Side-chain replacements in a minibinder against a Bremerella protein

The target was a carboxypeptidase regulatory-like domain-containing protein from Bremerella, possibly a single domain of it.

Target sequence: MIKNFLFVASLLFLVGCGPAGPHMINVTGSVVLDGKPVQGGSISFENTATGHAARGDIGDGSYQLAVPPGDYKVAIEPSLVEIPSKNPNSPPTTRYSENIPRKYHSVRTTDLNASVSDDQATFDFQLAK

Starting minibinder: SEEYIEEFVKKFENGELDPRDISYFAKKQIREYERENQTVVSFDDTLEIIRLFREYVNKSNDPKKAEEYLMKLIIEFKERQ

This is the structural model for those sequences.
């Protein structure tokens, strides 16, 4: 009875503070390709140990997203741009907004990392061919 | 919010979908799935999901089944990542 009360009290303490979702850190930074800010695209952080991942849009070389503290692999991908065909019955042509090297497109191939903590939440990425 | 779903269904039923409506809807659903599940659908998988969804929509006249098919695609592709 007392052991069950202690377990219940511990659970109630966690619940009693309200449903506190995971502690989230607002991550910001810049993305530069060959010395120029990346104008569009997206950046994603993936923690392969926990499976947590998040995506942020890149605008004028800047991005923002929220993730729990942890170690992340970082992928950077262009936006998909669809160009309408002159023939309306034909599918649009898909192109990319930026010439971002393919190695950055996937957490499986990227060499970009971020160790996110309360003390380090700004990460700037300089991309190179 | 939910306005893009209602607009997609209306255009589908009226035969007014253009190719960009199809990809816009798929991207919005993928991004909502990502946010709700705290995950990321890869760049290559996003492209393939859009391609398959467009093929289905072009042969379908049922917007509810099209929406269900898209969600099935997203889940299946994420399980394979």
């Amino acid at each position: 009875m007392i052991k069950n009360f202690l377990f219940v009290a511990s659970l109630l303490f966690l619940v009693g503070c309200g449903p506190a979702g995971p502690h989230m850190i607002n991550v910001t930074g810049s993305v530069v390709l060959d010395g120029k800010p990346v104008q569009g695209g997206s950046i994603s952080f993936e923690n392969t140990a926990t499976g947590h991942a998040a995506r942020g849009d890149i605008g004028d070389g800047s991005y923002q997203l929220a993730v729990p503290p942890g170690d992340y692999k970082v992928a950077i991908e262009p936006s998909l741009v669809e160009i309408p065909s002159k023939n309306p019955n034909s599918p649009p042509t898909t192109r990319y907004s930026e010439n971002i090297p393919r190695k950055y497109h996937s957490v499986r191939t990227t060499d970009l990392n971020a160790s996110v903590s309360d003390d380090q939440a700004t990460f700037d990425f300089q991309l190179a061919k | 919010s939910e306005e893009y779903i209602e607009e997609f269904v209306k255009k589908f039923e009226n035969g007014e979908l253009d190719p960009r409506d199809i990809s816009y809807f798929a991207k919005k659903q993928i991004r909502e799935y990502e946010r709700e599940n705290q995950t990321v659908v890869s760049f290559d998988d996003t492209l393939e999901i859009i391609r398959l969804f467009r093929e289905y929509v072009n042969k379908s006249n049922d917007p509810k089944k099209a929406e269900e098919y898209l969600m099935k695609l997203i889940i299946e592709f994420k399980e394979r990542q």

All structures and binding outcomes described here were computed, and none was measured.

The first variant, V40Y, was predicted to bind much more weakly than the starting design. V40, in the loop between the binder's second and third helices, had rested against the target's strand residues S44, A53, A54 and R55. With tyrosine there, the complex could not be modelled reliably. A large aromatic ring probably did not fit a space suited to valine.

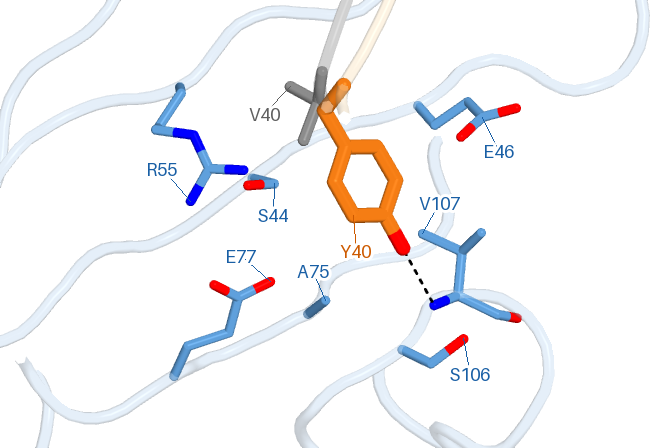
V40Y near target S44, R55 and E77, with the old side chain in gray, the new one in orange and target residues in blue. Each close-up shows one of several predicted models, with close polar atoms joined by dashes; the text goes by what most predictions agree on, which may be fewer bonds.

With L47M, in the binder's third helix, the modelled interaction got weaker. Both leucine and methionine lay against target L80, so the contacts alone did not explain the loss. Branched leucine may have fitted that hydrophobic neighbor better than flexible methionine.

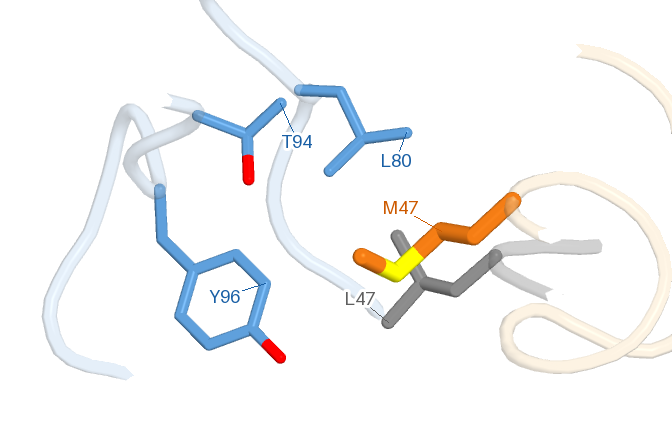
L47M beside target L80, T94 and Y96.

E34D and T39S together were predicted to be severely damaging. E34, in the binder's second helix, had formed a salt bridge with target R55, while T39 in the loop had made a backbone hydrogen bond with target A53. The variant had no dependable placement on the target. Aspartate may have been too short for the bridge, but the serine could also have contributed.

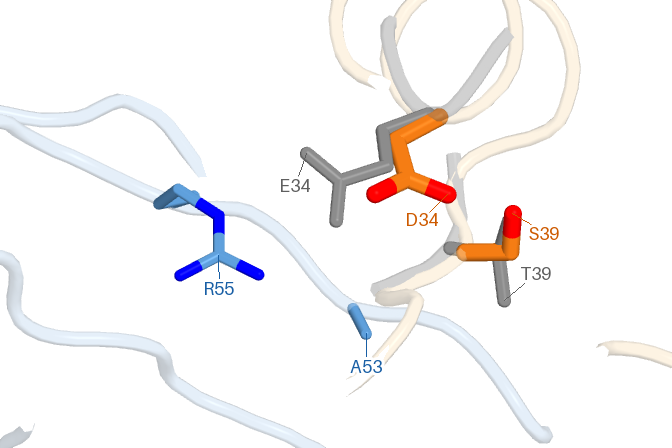
E34D and T39S with target A53 and R55, the variant laid onto the earlier design's pose.

E34L, on its own, was predicted to diminish binding sharply. Leucine could not supply the charge that had paired with target R55, and the binding mode became uncertain. This suggested that the salt bridge was an important anchor.

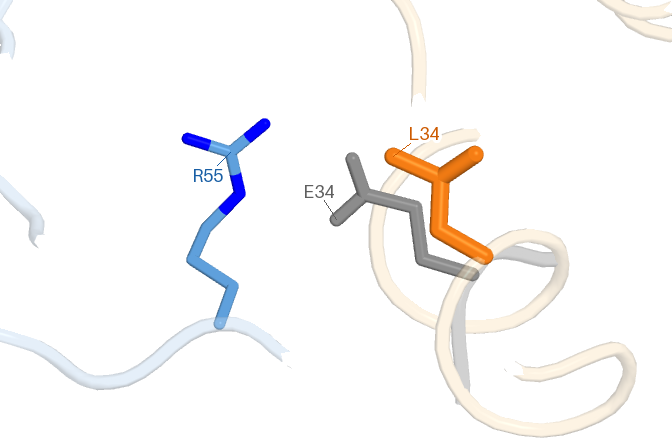
E34L and target R55, the variant laid onto the earlier design's pose.

The variant combining F43L and R54I, both in the third helix, was predicted to bind more weakly. Binder F43 had lain across target E77, P78, L80 and Y96. Leucine stayed against E77 and P78 and made a backbone-mediated hydrogen bond to E77, but missed L80 and Y96. Binder R54 had formed a salt bridge with target E82 and leaned on P92, whereas isoleucine made no lasting contact. Either loss could have been responsible.

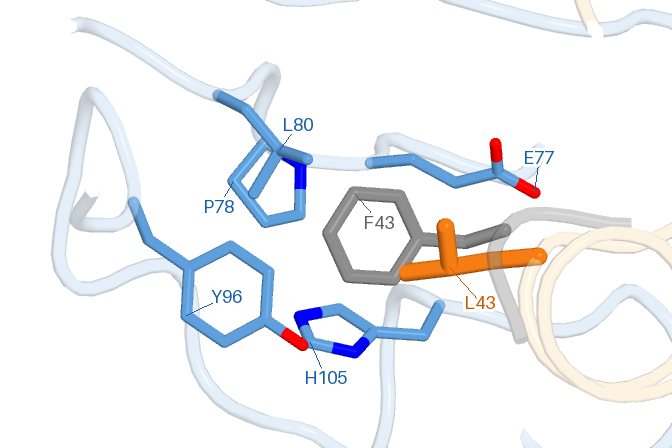
F43L among target E77, P78, L80, Y96 and H105.

T46Q and N58R, also in the third helix, were predicted to boost binding. Neither original residue had consistently touched the target, nor did the new R58. The longer Q46, however, hydrogen-bonded to target E77, and binder D44 gained a salt bridge with target R102. These polar contacts plausibly explained the gain, although the replacements were not tested separately. This variant became the working design.

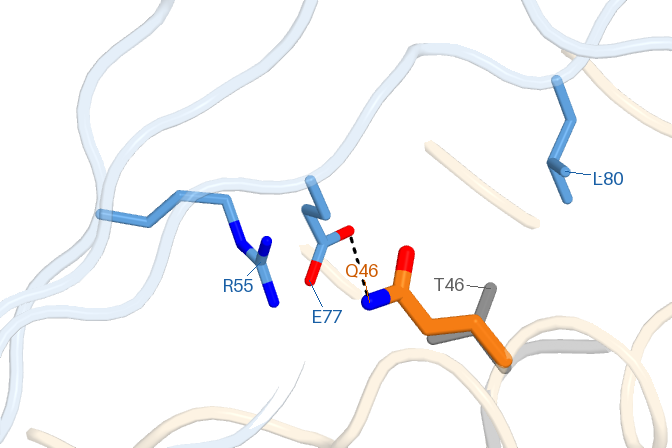
T46Q with target R55, E77 and L80.

Adding R31K and L47H made the modelled interaction far weaker, leaving no trustworthy pose. R31, in the binder's second helix, had lain against target R55 despite their like charges, and in the starting design had formed a salt bridge with target D57. Lysine kept the charge but lacked the flat guanidinium group, while histidine put a polar ring where binder L47 had met target L80. Either could have unsettled the interface.

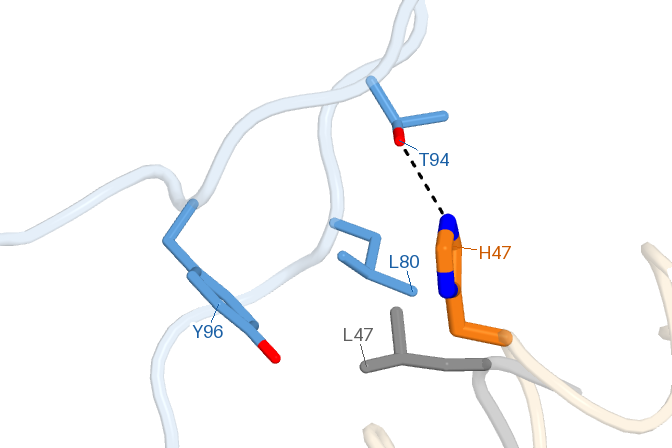
L47H beside target L80, T94 and Y96.

R20K with D44E preserved both charges and was predicted to diminish binding. At binder position 20, in the second helix, arginine and lysine alike only grazed target E82. The clearer difference was at binder position 44, where glutamate lost the salt bridge to target R102, perhaps because its extra length misplaced the carboxylate.

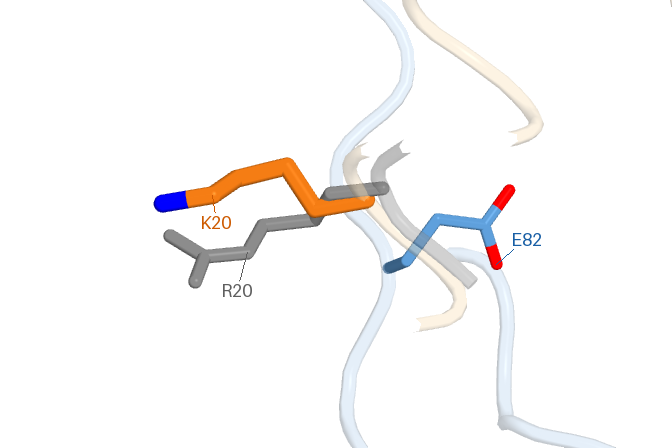
R20K near target E82.

V40D plus F43Y was predicted to be highly damaging, and no reliable complex emerged. Aspartate put a charge into the valine's close contact with the target strands, where shedding water would be costly. Tyrosine added a hydroxyl to a ring that, in the working design, sat among target E77, P78, L80, Y96 and H105. The two effects could not be separated.

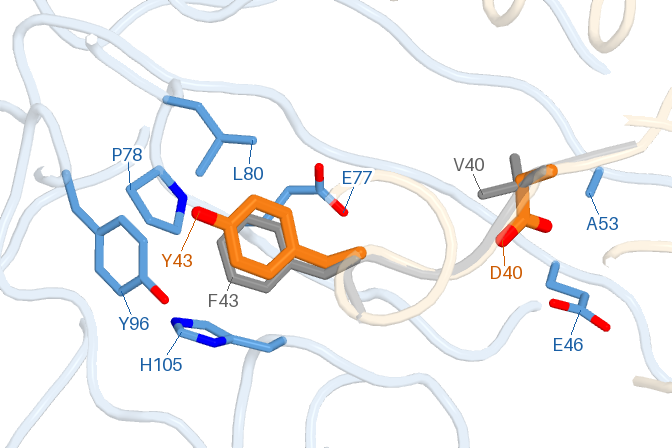
V40D and F43Y with target A53, E77, L80 and Y96, the variant laid onto the earlier design's pose.

Pairing F43Y with E34D also gave a variant predicted to bind far more weakly, again without a settled pose. A shortened partner for target R55 and a crowded hydroxyl near target Y96 were both possible causes. Each replacement had now fared badly twice, but neither had been tried alone.

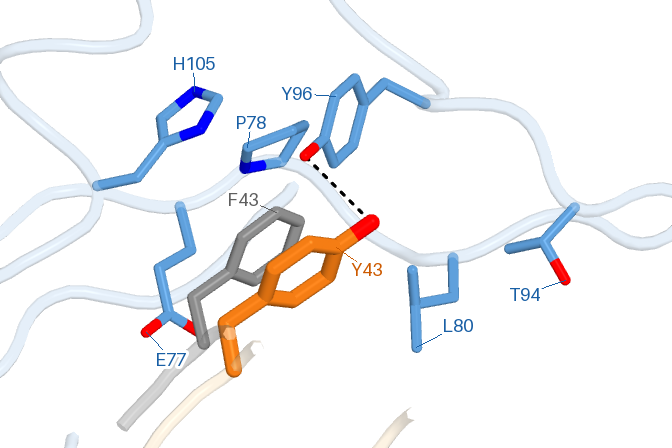
F43Y among target E77, P78, L80, Y96 and H105.

For E34K with D44E, the modelled interaction weakened greatly and the binder's placement was unresolved. Lysine set a positive charge where glutamate had paired with target R55, presumably turning attraction into repulsion. D44E, which had earlier lost the bridge to target R102, may have added to the cost.

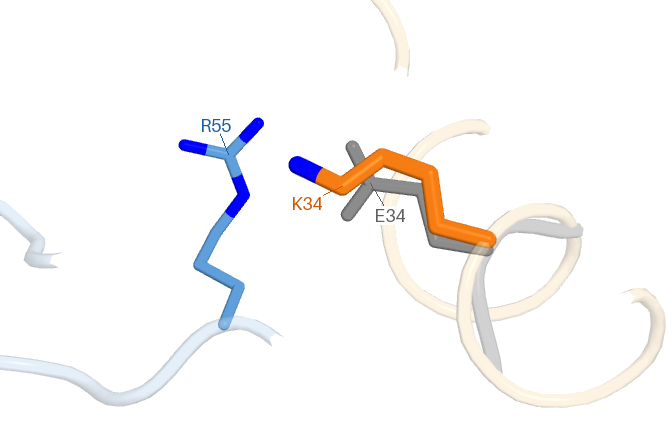
E34K and target R55, the variant laid onto the earlier design's pose.

S23L, in the second helix, was predicted to be advantageous. The serine had touched and hydrogen-bonded to target E82. Leucine gave up that bond but spread across target L80, V81 and E82, and the broader nonpolar contact apparently more than compensated. S23L joined T46Q and N58R in the working design.

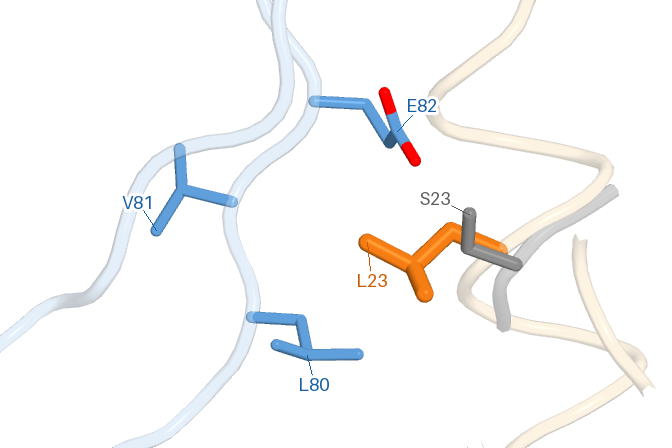
S23L beside target L80, V81 and E82.

P19M with Q38L was predicted to diminish binding greatly. P19, in the binder's second helix, had rested on target P84 and P92, whereas methionine lay against E82. In the binder's loop, L38 kept the backbone hydrogen bond to target A53 but lost glutamine's contact with H52. Binder R20 and R54 also lost their hold on target E82, and binder F43 came away from target L80, suggesting a shift across the interface.

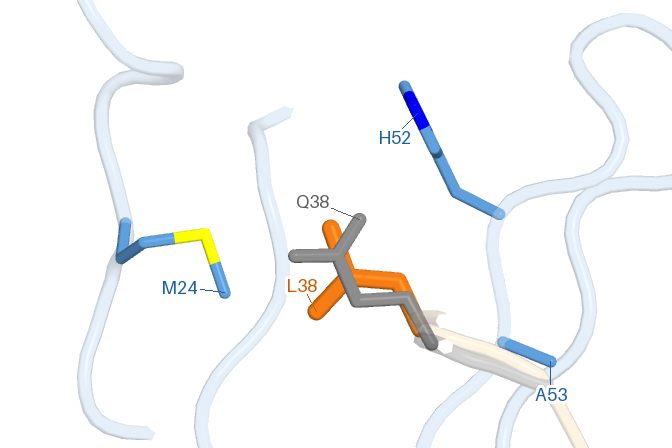
Q38L with target M24, H52 and A53.

The variant carrying Q38V and I50K was predicted to bind much more weakly. V38 only brushed target G51 and A53, losing both the H52 contact and the backbone hydrogen bond. In the binder's third helix, I50 had lightly touched target L80 and E82, and lysine found no steady partner. Binder F43 again left target L80. Both Q38 variants thus pointed to a role for glutamine beside H52, though each carried a second replacement.

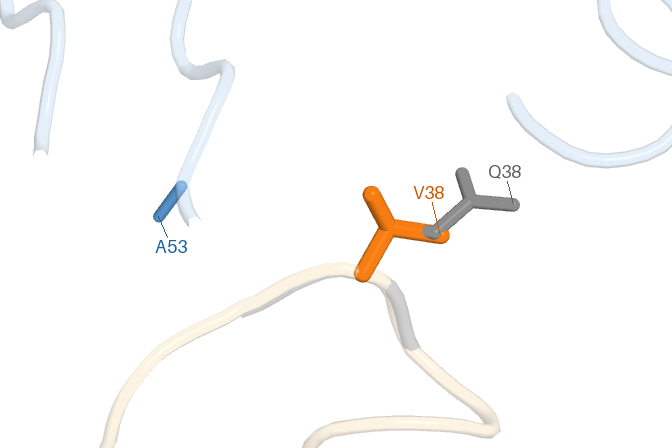
Q38V near target A53, the old binder laid onto the new pose.

R20L was predicted to be damaging. In the current working design, binder R20 lay against target E82 and P84. Leucine kept only the E82 contact, and binder P19 also came to touch E82. Arginine's reach, and perhaps its positive charge near the glutamate, seemed to suit this position better.

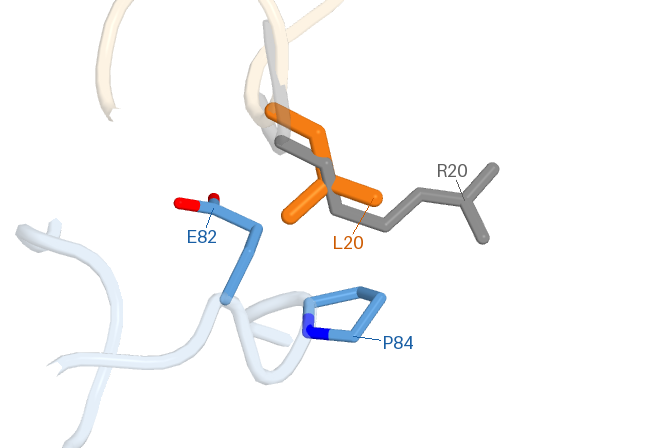
R20L with target E82 and P84.

With K27L and T39V, the modelled interaction got stronger. Binder K27, in the second helix, had touched target L80 at the start but no longer made steady contact, and neither did leucine. V39 merely skimmed target G51 and A53, without the threonine's backbone hydrogen bond. Binder P19 gained contact with target E82 while R20 lost it. These contacts did not explain the improvement, and neither replacement could be credited alone. Both were kept.

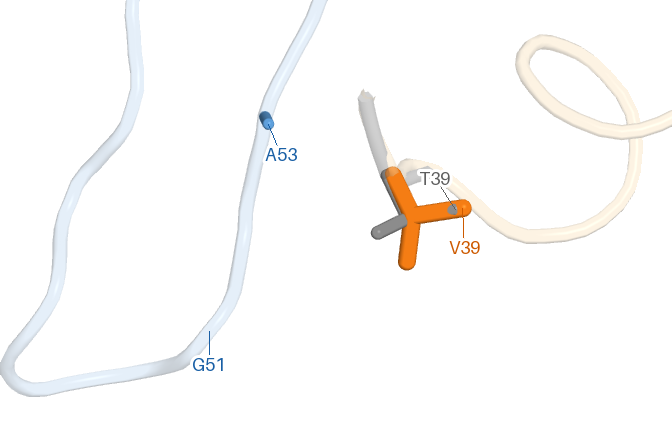
T39V near target G51 and A53.

The best design overall carried S23L, K27L, T39V, T46Q and N58R. It was predicted to bind far more tightly than the starting design, with a confidently modelled interface.

Final minibinder: SEEYIEEFVKKFENGELDPRDILYFALKQIREYERENQVVVSFDDQLEIIRLFREYVRKSNDPKKAEEYLMKLIIEFKERQ

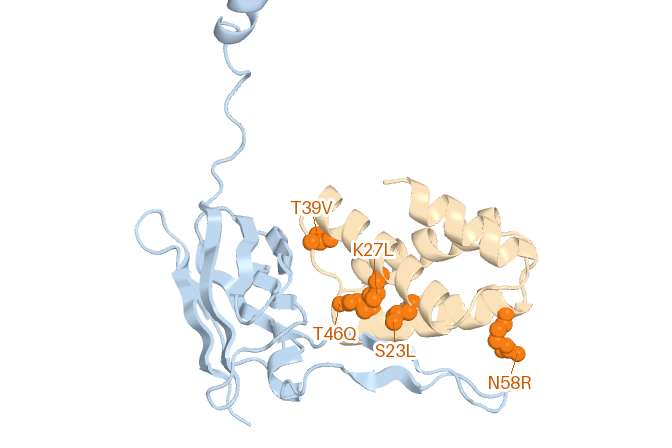
The whole final complex, with the target pale blue, the binder pale orange and side chains that differ from the start as orange spheres.

Along the target strand running from H52 to R55, the predictions favored a binder loop that made backbone hydrogen bonds through Q38 and V41, with glutamine beside H52 and a compact valine at position 40. They also favored glutamate at binder position 34 to pair with target R55, with R31 retained nearby. Around target L80, they favored nonpolar binder side chains: L23, L47 and F43, whose ring also reached target Y96. The best design further used binder Q46 for a hydrogen bond to target E77, R54 for a salt bridge to target E82, and P19 against target P84 and P92.

The clearest things to avoid, by these predictions, were a bulky ring at binder position 40 and loss of the charge at 34, with smaller penalties for methionine at 47 and leucine at 20. Variants that put aspartate at 34 or 40, lengthened D44, or replaced Q38 or F43 were also disfavored, although that evidence came only from paired replacements.